The target is a DUF433 domain-containing protein from Cyanophyceae.

Target sequence: MTQYSLKLPPKLQQEAEKYATDQGITLDNLIIWAIAEKIGSLKQSLDNNNFPDIVYSRNQEGEMIPKLRGTNIQVKTLVVAVKNWQLTPQQVADEYGISEEKVNNVMAFYEQHRQEIDTAHREADLFEIATDKVLESIYNE

Starting nanobody binder, numbered sequentially along its chain: QLQLVESGGGLVQAGGSMRLSCAASRNSDNYLMGWHRQAPGKQRELVAKIYRGTPSYADSVKGRFTISRDNTKNTVYLQMNSLKVEDTAVYYCAAMSSDGGNEYWGQGTQVTVSS

Computed backbone of the complex, before any changes:
């Protein structure tokens, strides 16, 4: 868990605090949710033309997770099967009821998103950090 | 969730044998089970797995290592024969669920092969 202090413009802070109070949530939770939503939107926008089979969706913990379009299969599931367990793309395709081409497309996406997917096997830890507190800020030091 | 505990590691002379055990905390019949290892300064690599009842092995250990499974004890074994100095590593028992893709890892057991 890391902590950041965040210095908000005064009007934005007032609006965020009011909205959080009106909705019965903490300001910290509103900020965490907004960051997760924005990161997911940016990732989807960058990858739309290159990887049309990959979409980001929110899991039960509120984290934006890349999945194979039209399925509930996470990209990480397929990558782990191929990379860590050395299943062939055909074996993975058969196991999950998808085409081998889609498995290959997922592996191509992985090659450009290694850090994101590799750390996602610790999603509970990452989600827990993102849903706790954002306590550390950008310093003007 | 599923917990895995390795045992059986230690120091052995080259050419010797050693058997690793991995006890699962609950029924693990529906998991892809296997052994990975990580030597100093190297990436973790798959050593052996059991996929739908069929064992398979890394080329570097084929013919020397045997993976087996005792479902009545929820335990997976790795019999390692003709050990080489190059087999020195931390060995990890691992499982992957077919429906969620989550991996479960043991704490690792050190195997050291001396010349």
């Amino acid at each position: 868990m890391t902590q950041y202090s965040l210095k908000l413009p005064p009007k934005l802070q007032q609006e965020a605090e009011k909205y959080a109070t009106d909705q019965g949530i903490t300001l910290d939770n509103l900020i965490i949710w907004a960051i997760a939503e924005k990161i997911g939107s940016l990732k989807q926008s960058l990858d739309n033309n290159n990887f049309p089979d990959i979409v980001y969706s929110r899991n039960q913990e509120g984290e934006m997770i890349p999945k194979l379009r039209g399925t509930n299969i996470q990209v990480k599931t397929l990558v782990v099967a191929v990379k860590n367990w050395q299943l062939t793309p055909q074996q993975v395709a058969d196991e999950y009821g998808i085409s081998e081409e889609k498995v290959n497309n997922v592996m191509a996406f992985y090659e450009q998103h290694r850090q994101e997917i590799d750390t996602a096997h610790r999603e509970a830890d990452l989600f827990e950090i993102a849903t706790d507190k954002v306590l550390e800020s950008i310093y003007n030091e | 969730q599923l917990q895995l505990v390795e045992s059986g590691g230690g120091l052995v002379q080259a050419g010797g044998s050693m058997r690793l055990s991995c006890a699962a905390s609950r029924n693990s019949d529906n998991y892809l089970m296997g052994w990975h290892r990580q030597a100093p300064g190297k990436q973790r690599e798959l050593v052996a797995k059991i996929y739908r009842g069929t064992p398979s092995y890394a080329d570097s250990v084929k013919g020397r290592f045997t993976i087996s499974r005792d479902n009545t004890k929820n335990t997976v074994y790795l019999q390692m024969n003709s050990l080489k100095v190059e087999d020195t590593a931390v060995y990890y028992c691992a499982a992957m669920s077919s429906d969620g893709g989550n991996e479960y890892w043991g704490q690792g057991t050190q195997v050291t092969v001396s010349s």

The structures here are computed, so every effect on binding is a prediction, not a measurement.

Is E103R harmful or helpful to the complex with the target?

Prediction: Very harmful. The binder's Glu103, in CDR3, hydrogen-bonds to target Trp85, and with arginine there the binder finds no reliable placement. Glutamate can accept a hydrogen bond from tryptophan's ring NH, while arginine's longer, positive side chain cannot, which may contribute.

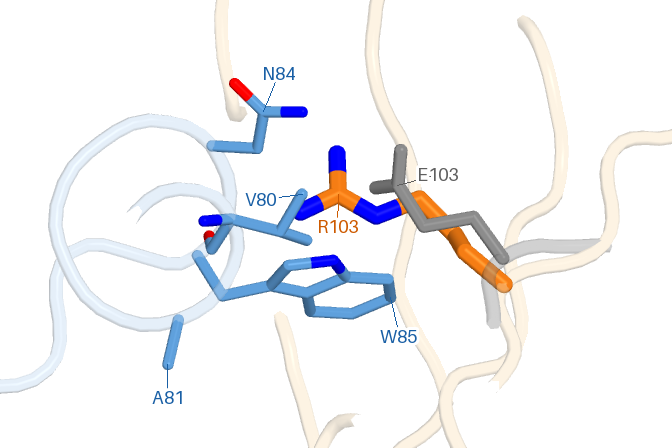
E103R beside target Val80, Ala81, Asn84 and Trp85, with the old side chain gray, the new one orange and the target's residues blue. Each close-up shows one of several predicted models, with close polar atoms joined by dashes; the discussion ignores those that don't recur across predictions.

Is Y51N together with R52D an upgrade?

Prediction: No, a steep downgrade. In the binder's CDR2, Tyr51 rests against target Leu87 and Gln91 and hydrogen-bonds to target Glu95, with which binder Arg52 forms a salt bridge. The candidate has no convincing bound arrangement. Losing the ring and putting an acid opposite Glu95 are both plausible causes.

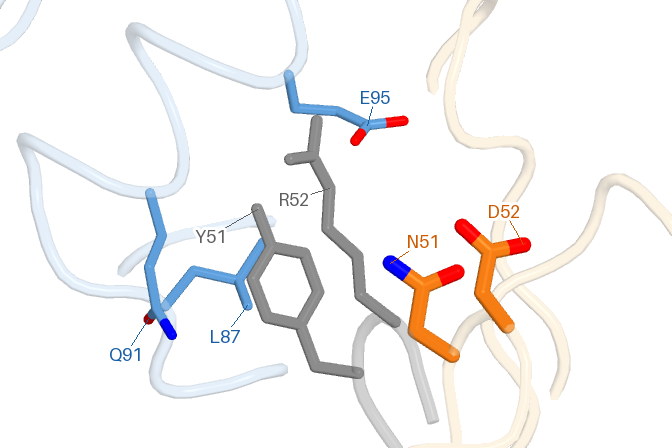
Y51N and R52D near target Leu87, Gln91 and Glu95.

Put plainly, does S98R help or harm binding?

Prediction: Neither, really. Ser98 in CDR3 only grazes target Glu95 and Tyr96. Arginine lies against Glu95 but forms no salt bridge, so bringing opposite charges together does not guarantee a gain. The starting sequence remains the working design.

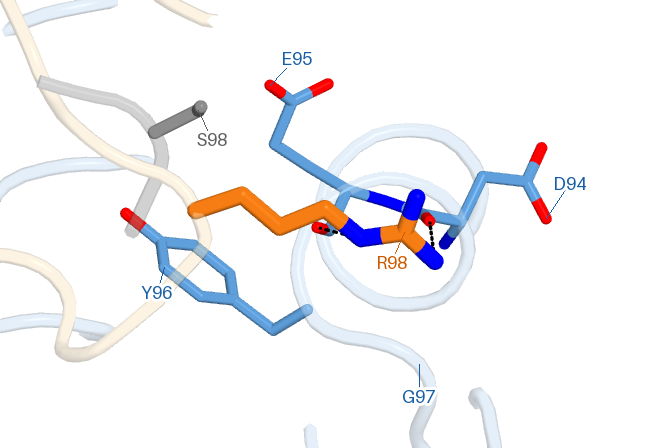
S98R beside target Asp94, Glu95, Tyr96 and Gly97.

Is the candidate with R52Y and E103F worse at binding than the working design?

Prediction: Yes, it is worse. At binder position 52, tyrosine replaces the salt bridge to target Glu95 with a hydrogen bond and packing. Binder Phe103 meets target Thr77, Val80 and Trp85 but cannot keep glutamate's hydrogen bond to Trp85. This pair alone cannot tell us which exchange is costly.

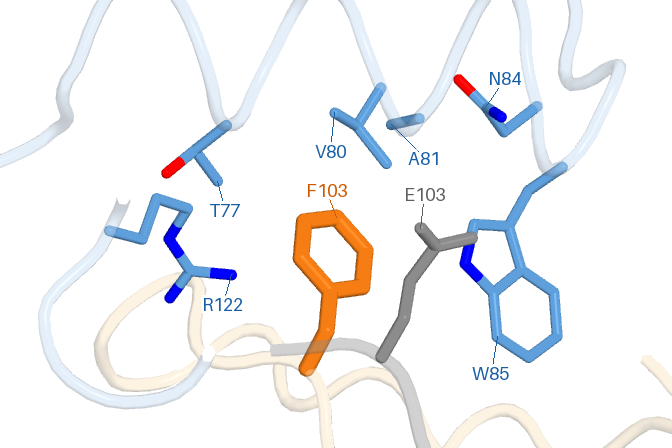
E103F among target Thr77, Val80, Asn84 and Trp85.

Does S98L weaken or strengthen the association with the target?

Prediction: It strengthens it. Where serine made only glancing contact, binder Leu98 settles against target Glu95, and its backbone hydrogen-bonds to target Tyr96. Arginine also reached Glu95 without benefit, so leucine's advantage may lie in seating the loop for that backbone bond. S98L enters the working design.

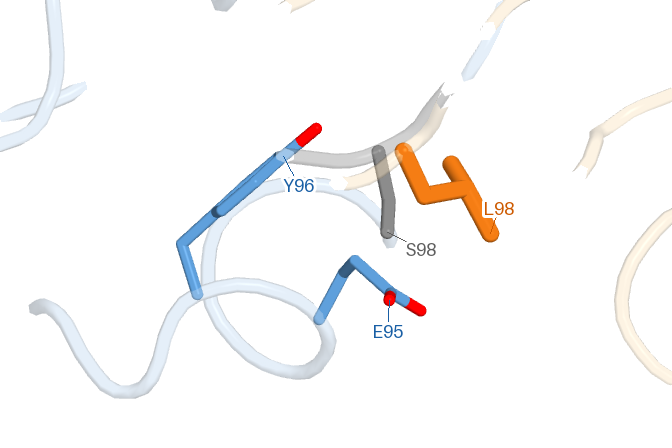
S98L beside target Glu95 and Tyr96.

Is there any binding benefit from R52Y alone?

Prediction: No benefit, no harm. Tyrosine's hydrogen bond and packing with target Glu95 apparently make up for the lost salt bridge. This points to E103F as the liability in the earlier pair, although the binder now also carries Leu98. The working design keeps Arg52.

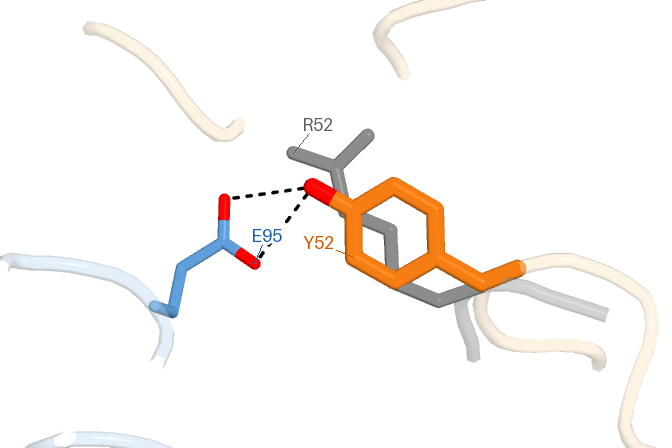
R52Y opposite target Glu95.

Is G34V harmful or helpful to the complex?

Prediction: Severely harmful. Gly34 in CDR1 just brushes target Trp85, and the valine candidate cannot be placed with confidence. Glycine probably leaves room for the tryptophan ring that a branched side chain takes away. A position can matter even when it makes little contact.

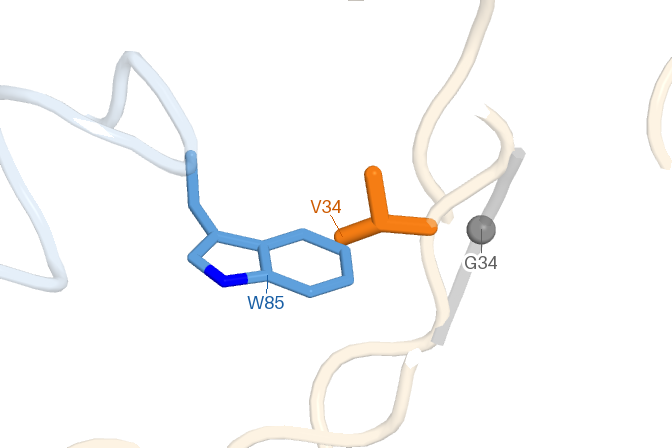
G34V next to target Trp85.

Is A94E with A95F an upgrade?

Prediction: No, more of a sidegrade. At the base of CDR3, Glu94 leans on target Trp85 as alanine did, while Phe95, like the alanine before it, hardly reaches that ring. The larger side chains find no new target partners, and neither swap is kept.

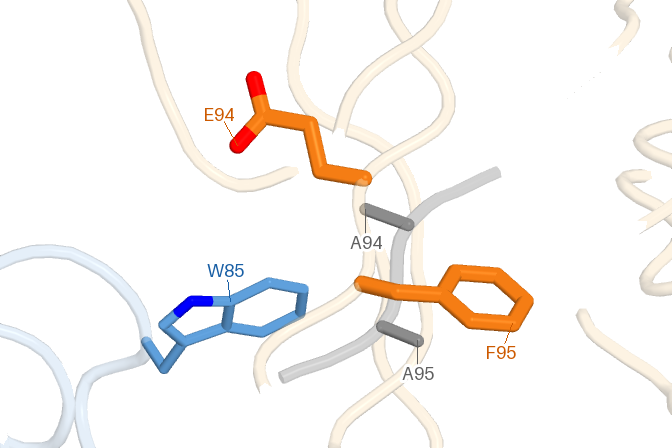
A94E and A95F near target Trp85.

In plain terms, does M96T help or harm binding?

Prediction: It harms it. Met96 in CDR3 stretches across target Val80, Ala81 and Trp85, whereas threonine reaches only Trp85. The backbone hydrogen bond from binder Gly100 to target Thr77 also disappears. Methionine's long, flexible, nonpolar side chain seems both to cover this helical patch and to support the loop, and it stays.

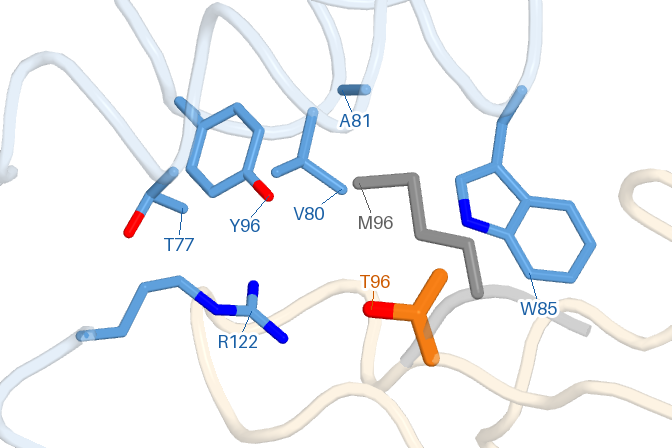
M96T with target Thr77, Val80, Ala81 and Trp85.

Is the G100T candidate worse at binding than the working design?

Prediction: No, it is better. Thr100 in CDR3 preserves glycine's backbone hydrogen bond to target Thr77 and adds a hydrogen bond to target Asp125. A hydroxyl suits that carboxylate, which may explain the gain. G100T joins S98L in the working design.

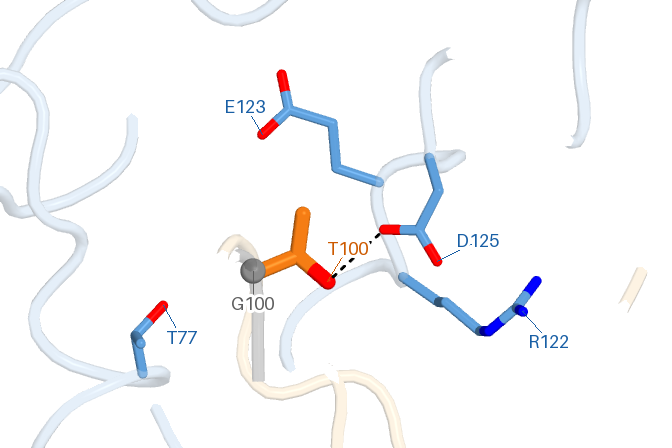
G100T near target Thr77, Arg122, Glu123 and Asp125.

Does N102D bring any binding benefit?

Prediction: No benefit, but no harm either. Asn102 in CDR3 hydrogen-bonds to the target's Lys76 and the backbone of its Glu123, and lies against its Arg122. Aspartate exchanges these for a salt bridge with Lys76. The trade appears even, and the binder keeps asparagine.

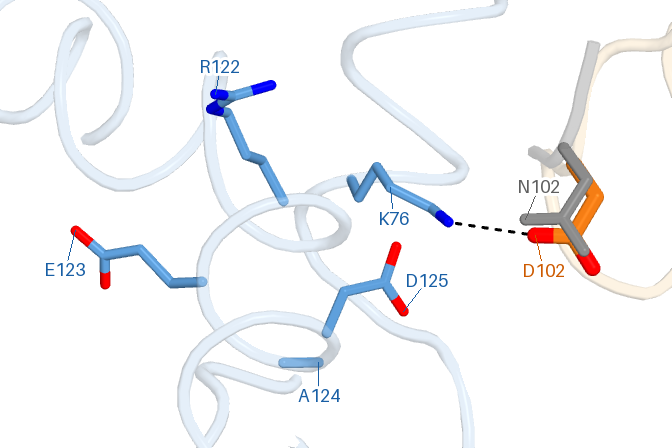
N102D beside target Lys76, Arg122 and Glu123.

Does any binding benefit come from R26S?

Prediction: None, and no real cost. Arg26 in CDR1 touches target Phe127, while serine has no lasting contact with the target. Elsewhere, binder Met96 picks up target Thr77. Either the Phe127 contact matters little or the new packing offsets its loss. The swap is left out.

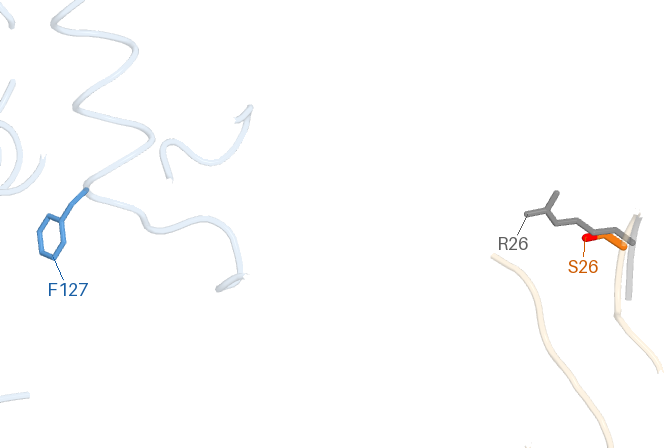
R26S near target Phe127.

Is G101E harmful or helpful to the complex?

Prediction: Harmful. Gly101 in CDR3 skims target Lys76, Thr77 and Val80. Glutamate presses against target Thr77 and Tyr96, but binder Asn102 loses its hydrogen bond to Lys76, and binder Tyr51 its packing against target Glu95. Making room for a side chain here seems to disturb other contacts, so glycine stays.

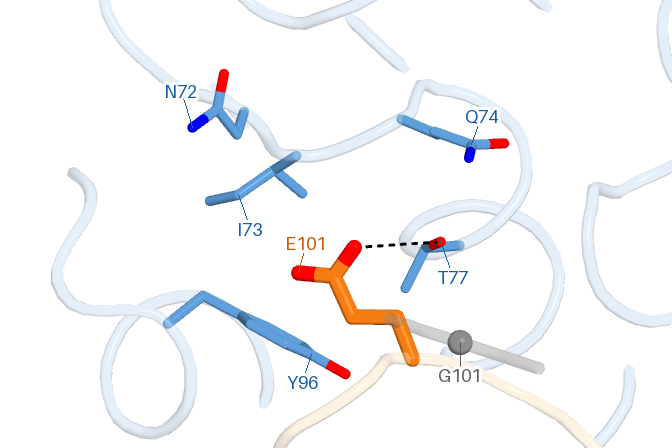
G101E among target Gln74, Thr77 and Tyr96.

Is S28I with Y51L an upgrade?

Prediction: Yes, an upgrade. Position 28 in CDR1 has no consistent target contact as either serine or isoleucine. Binder Leu51 keeps the nonpolar contact with target Leu87 but gives up tyrosine's contacts with target Gln91 and Glu95. Farther off, binder Gln1 now meets target Thr131, and binder Glu103 gains packing and a hydrogen bond with target His121.

A subtle resettling could be responsible, but the local contacts do not explain the gain, and neither swap can be credited alone. Both go into the working design.

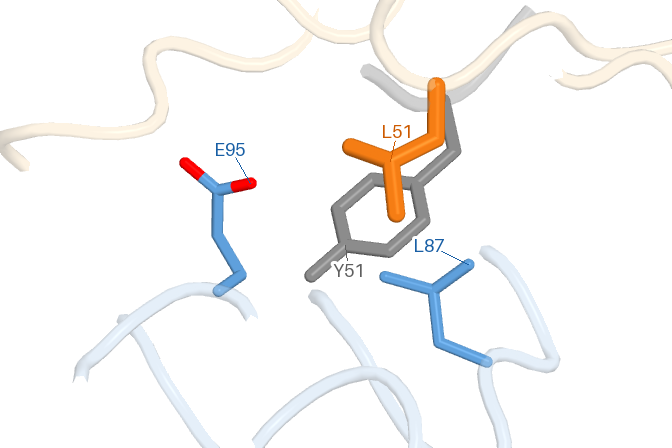
Y51L beside target Leu87 and Glu95.

Plainly, does M96H with Y104K help or harm binding?

Prediction: It harms it greatly. In CDR3, His96 retains target Ala81 and Trp85 and hydrogen-bonds to target Tyr96, but lets go of target Val80. Binder Lys104 turns tyrosine's packing against target Glu128 into a salt bridge.

Meanwhile, the binder's Gln1 and Leu51 part from target Thr131 and Leu87, respectively, and its Leu98 loses the backbone bond to Tyr96. The new polar links apparently cannot repay these losses, though each swap's share is unknown. Neither is kept.

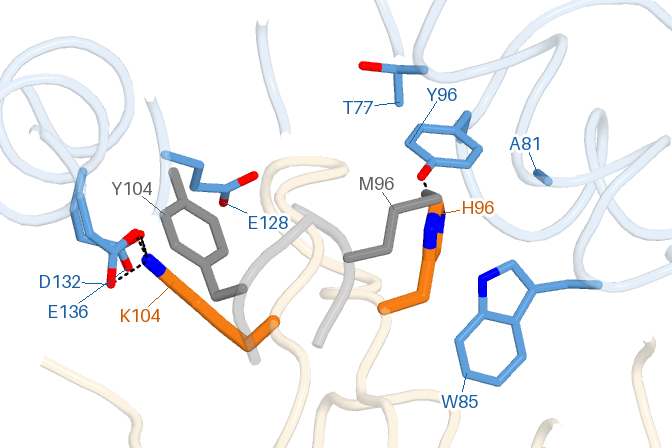
M96H and Y104K with target Ala81, Trp85, Tyr96 and Glu128.

Is the candidate with K49L and E103L worse at binding than the working design?

Prediction: Yes, far worse. Lys49 in CDR2 hydrogen-bonds to the backbone of target Trp85 and Gln86, while binder Glu103 hydrogen-bonds to target Asn84, Trp85 and His121. Leucine side chains can make none of these bonds, and no dependable complex emerges. The pair does remove Glu103's like-charge approach to target Asp125, but the lost bonds seem to matter more.

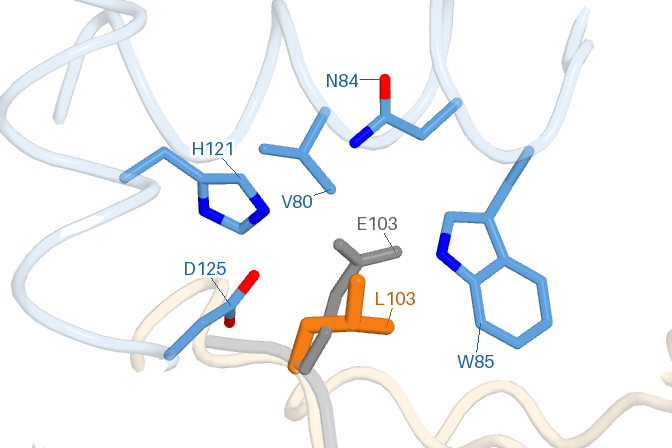
E103L among target Val80, Asn84, Trp85, His121 and Asp125.

Does K49S with D99N weaken or strengthen the association?

Prediction: It does neither. Binder Ser49 still touches target Trp85 but lacks lysine's bonds to the target backbone and its contact with target Leu87. In CDR3, Asp99 only grazes target Thr77, and Asn99 is similarly faint against target Thr77 and Phe127.

The binder also shifts. Its Tyr31 reaches target Glu128, and its Ser97 and Thr100 hydrogen-bond to target Asp125. In exchange, its Gln1 leaves target Thr131, its Thr100 loses a backbone bond to target Lys76, and its Glu103 loses the bond to target His121. These changes appear to cancel, and the working design stands.

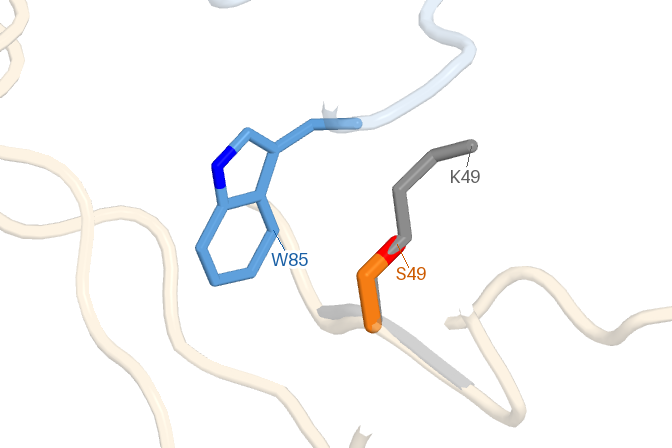
K49S next to target Trp85.

Which design ranks highest overall? It is the one carrying S28I, Y51L, S98L and G100T, which has a confidently modeled interface and is predicted to bind far better than the start.

Final sequence: QLQLVESGGGLVQAGGSMRLSCAASRNIDNYLMGWHRQAPGKQRELVAKILRGTPSYADSVKGRFTISRDNTKNTVYLQMNSLKVEDTAVYYCAAMSLDTGNEYWGQGTQVTVSS

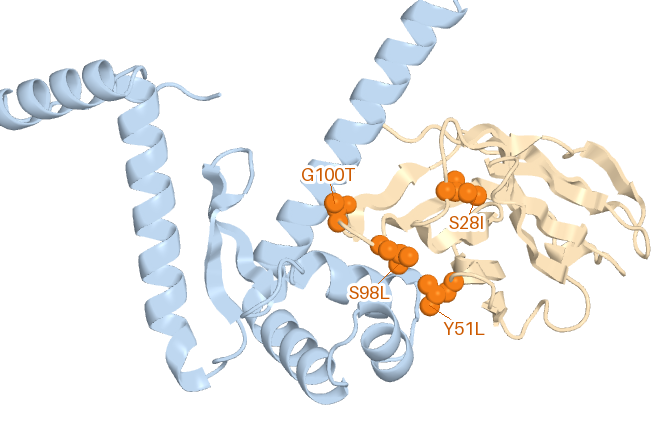
The whole final complex, with the target pale blue, the binder pale orange and the side chains changed by S28I, Y51L, S98L and G100T as orange spheres.

So what does this target want from a binder? Above all, the predictions favor a close fit around its Trp85. The binder's Leu32, His36, Leu46, Lys49, Ala94 and Met96 surround that residue, with Gly34 apparently leaving it room. Binder position 96 favors a long nonpolar side chain that also covers target Val80 and Ala81. Position 103 favors glutamate, a hydrogen-bond acceptor, and every candidate that replaces it ranks lower.

Along the binder's CDR3, the predictions favor leucine at 98 against target Glu95 and Tyr96, glycine at 101, and asparagine or aspartate at 102 facing target Lys76. Threonine is preferred to glycine at 100, although its bond to target Asp125 is absent from the final model. In CDR2, leucine at 51, tested only alongside Ile28, suits target Leu87, and either arginine or tyrosine at 52 can engage target Glu95.

The predictions advise against adding valine at binder position 34 or glutamate at 101, shortening Met96 to threonine, and making the pairs Y51N with R52D, M96H with Y104K, or K49L with E103L. A new contact seems most useful when it leaves the existing packing and hydrogen bonds in place.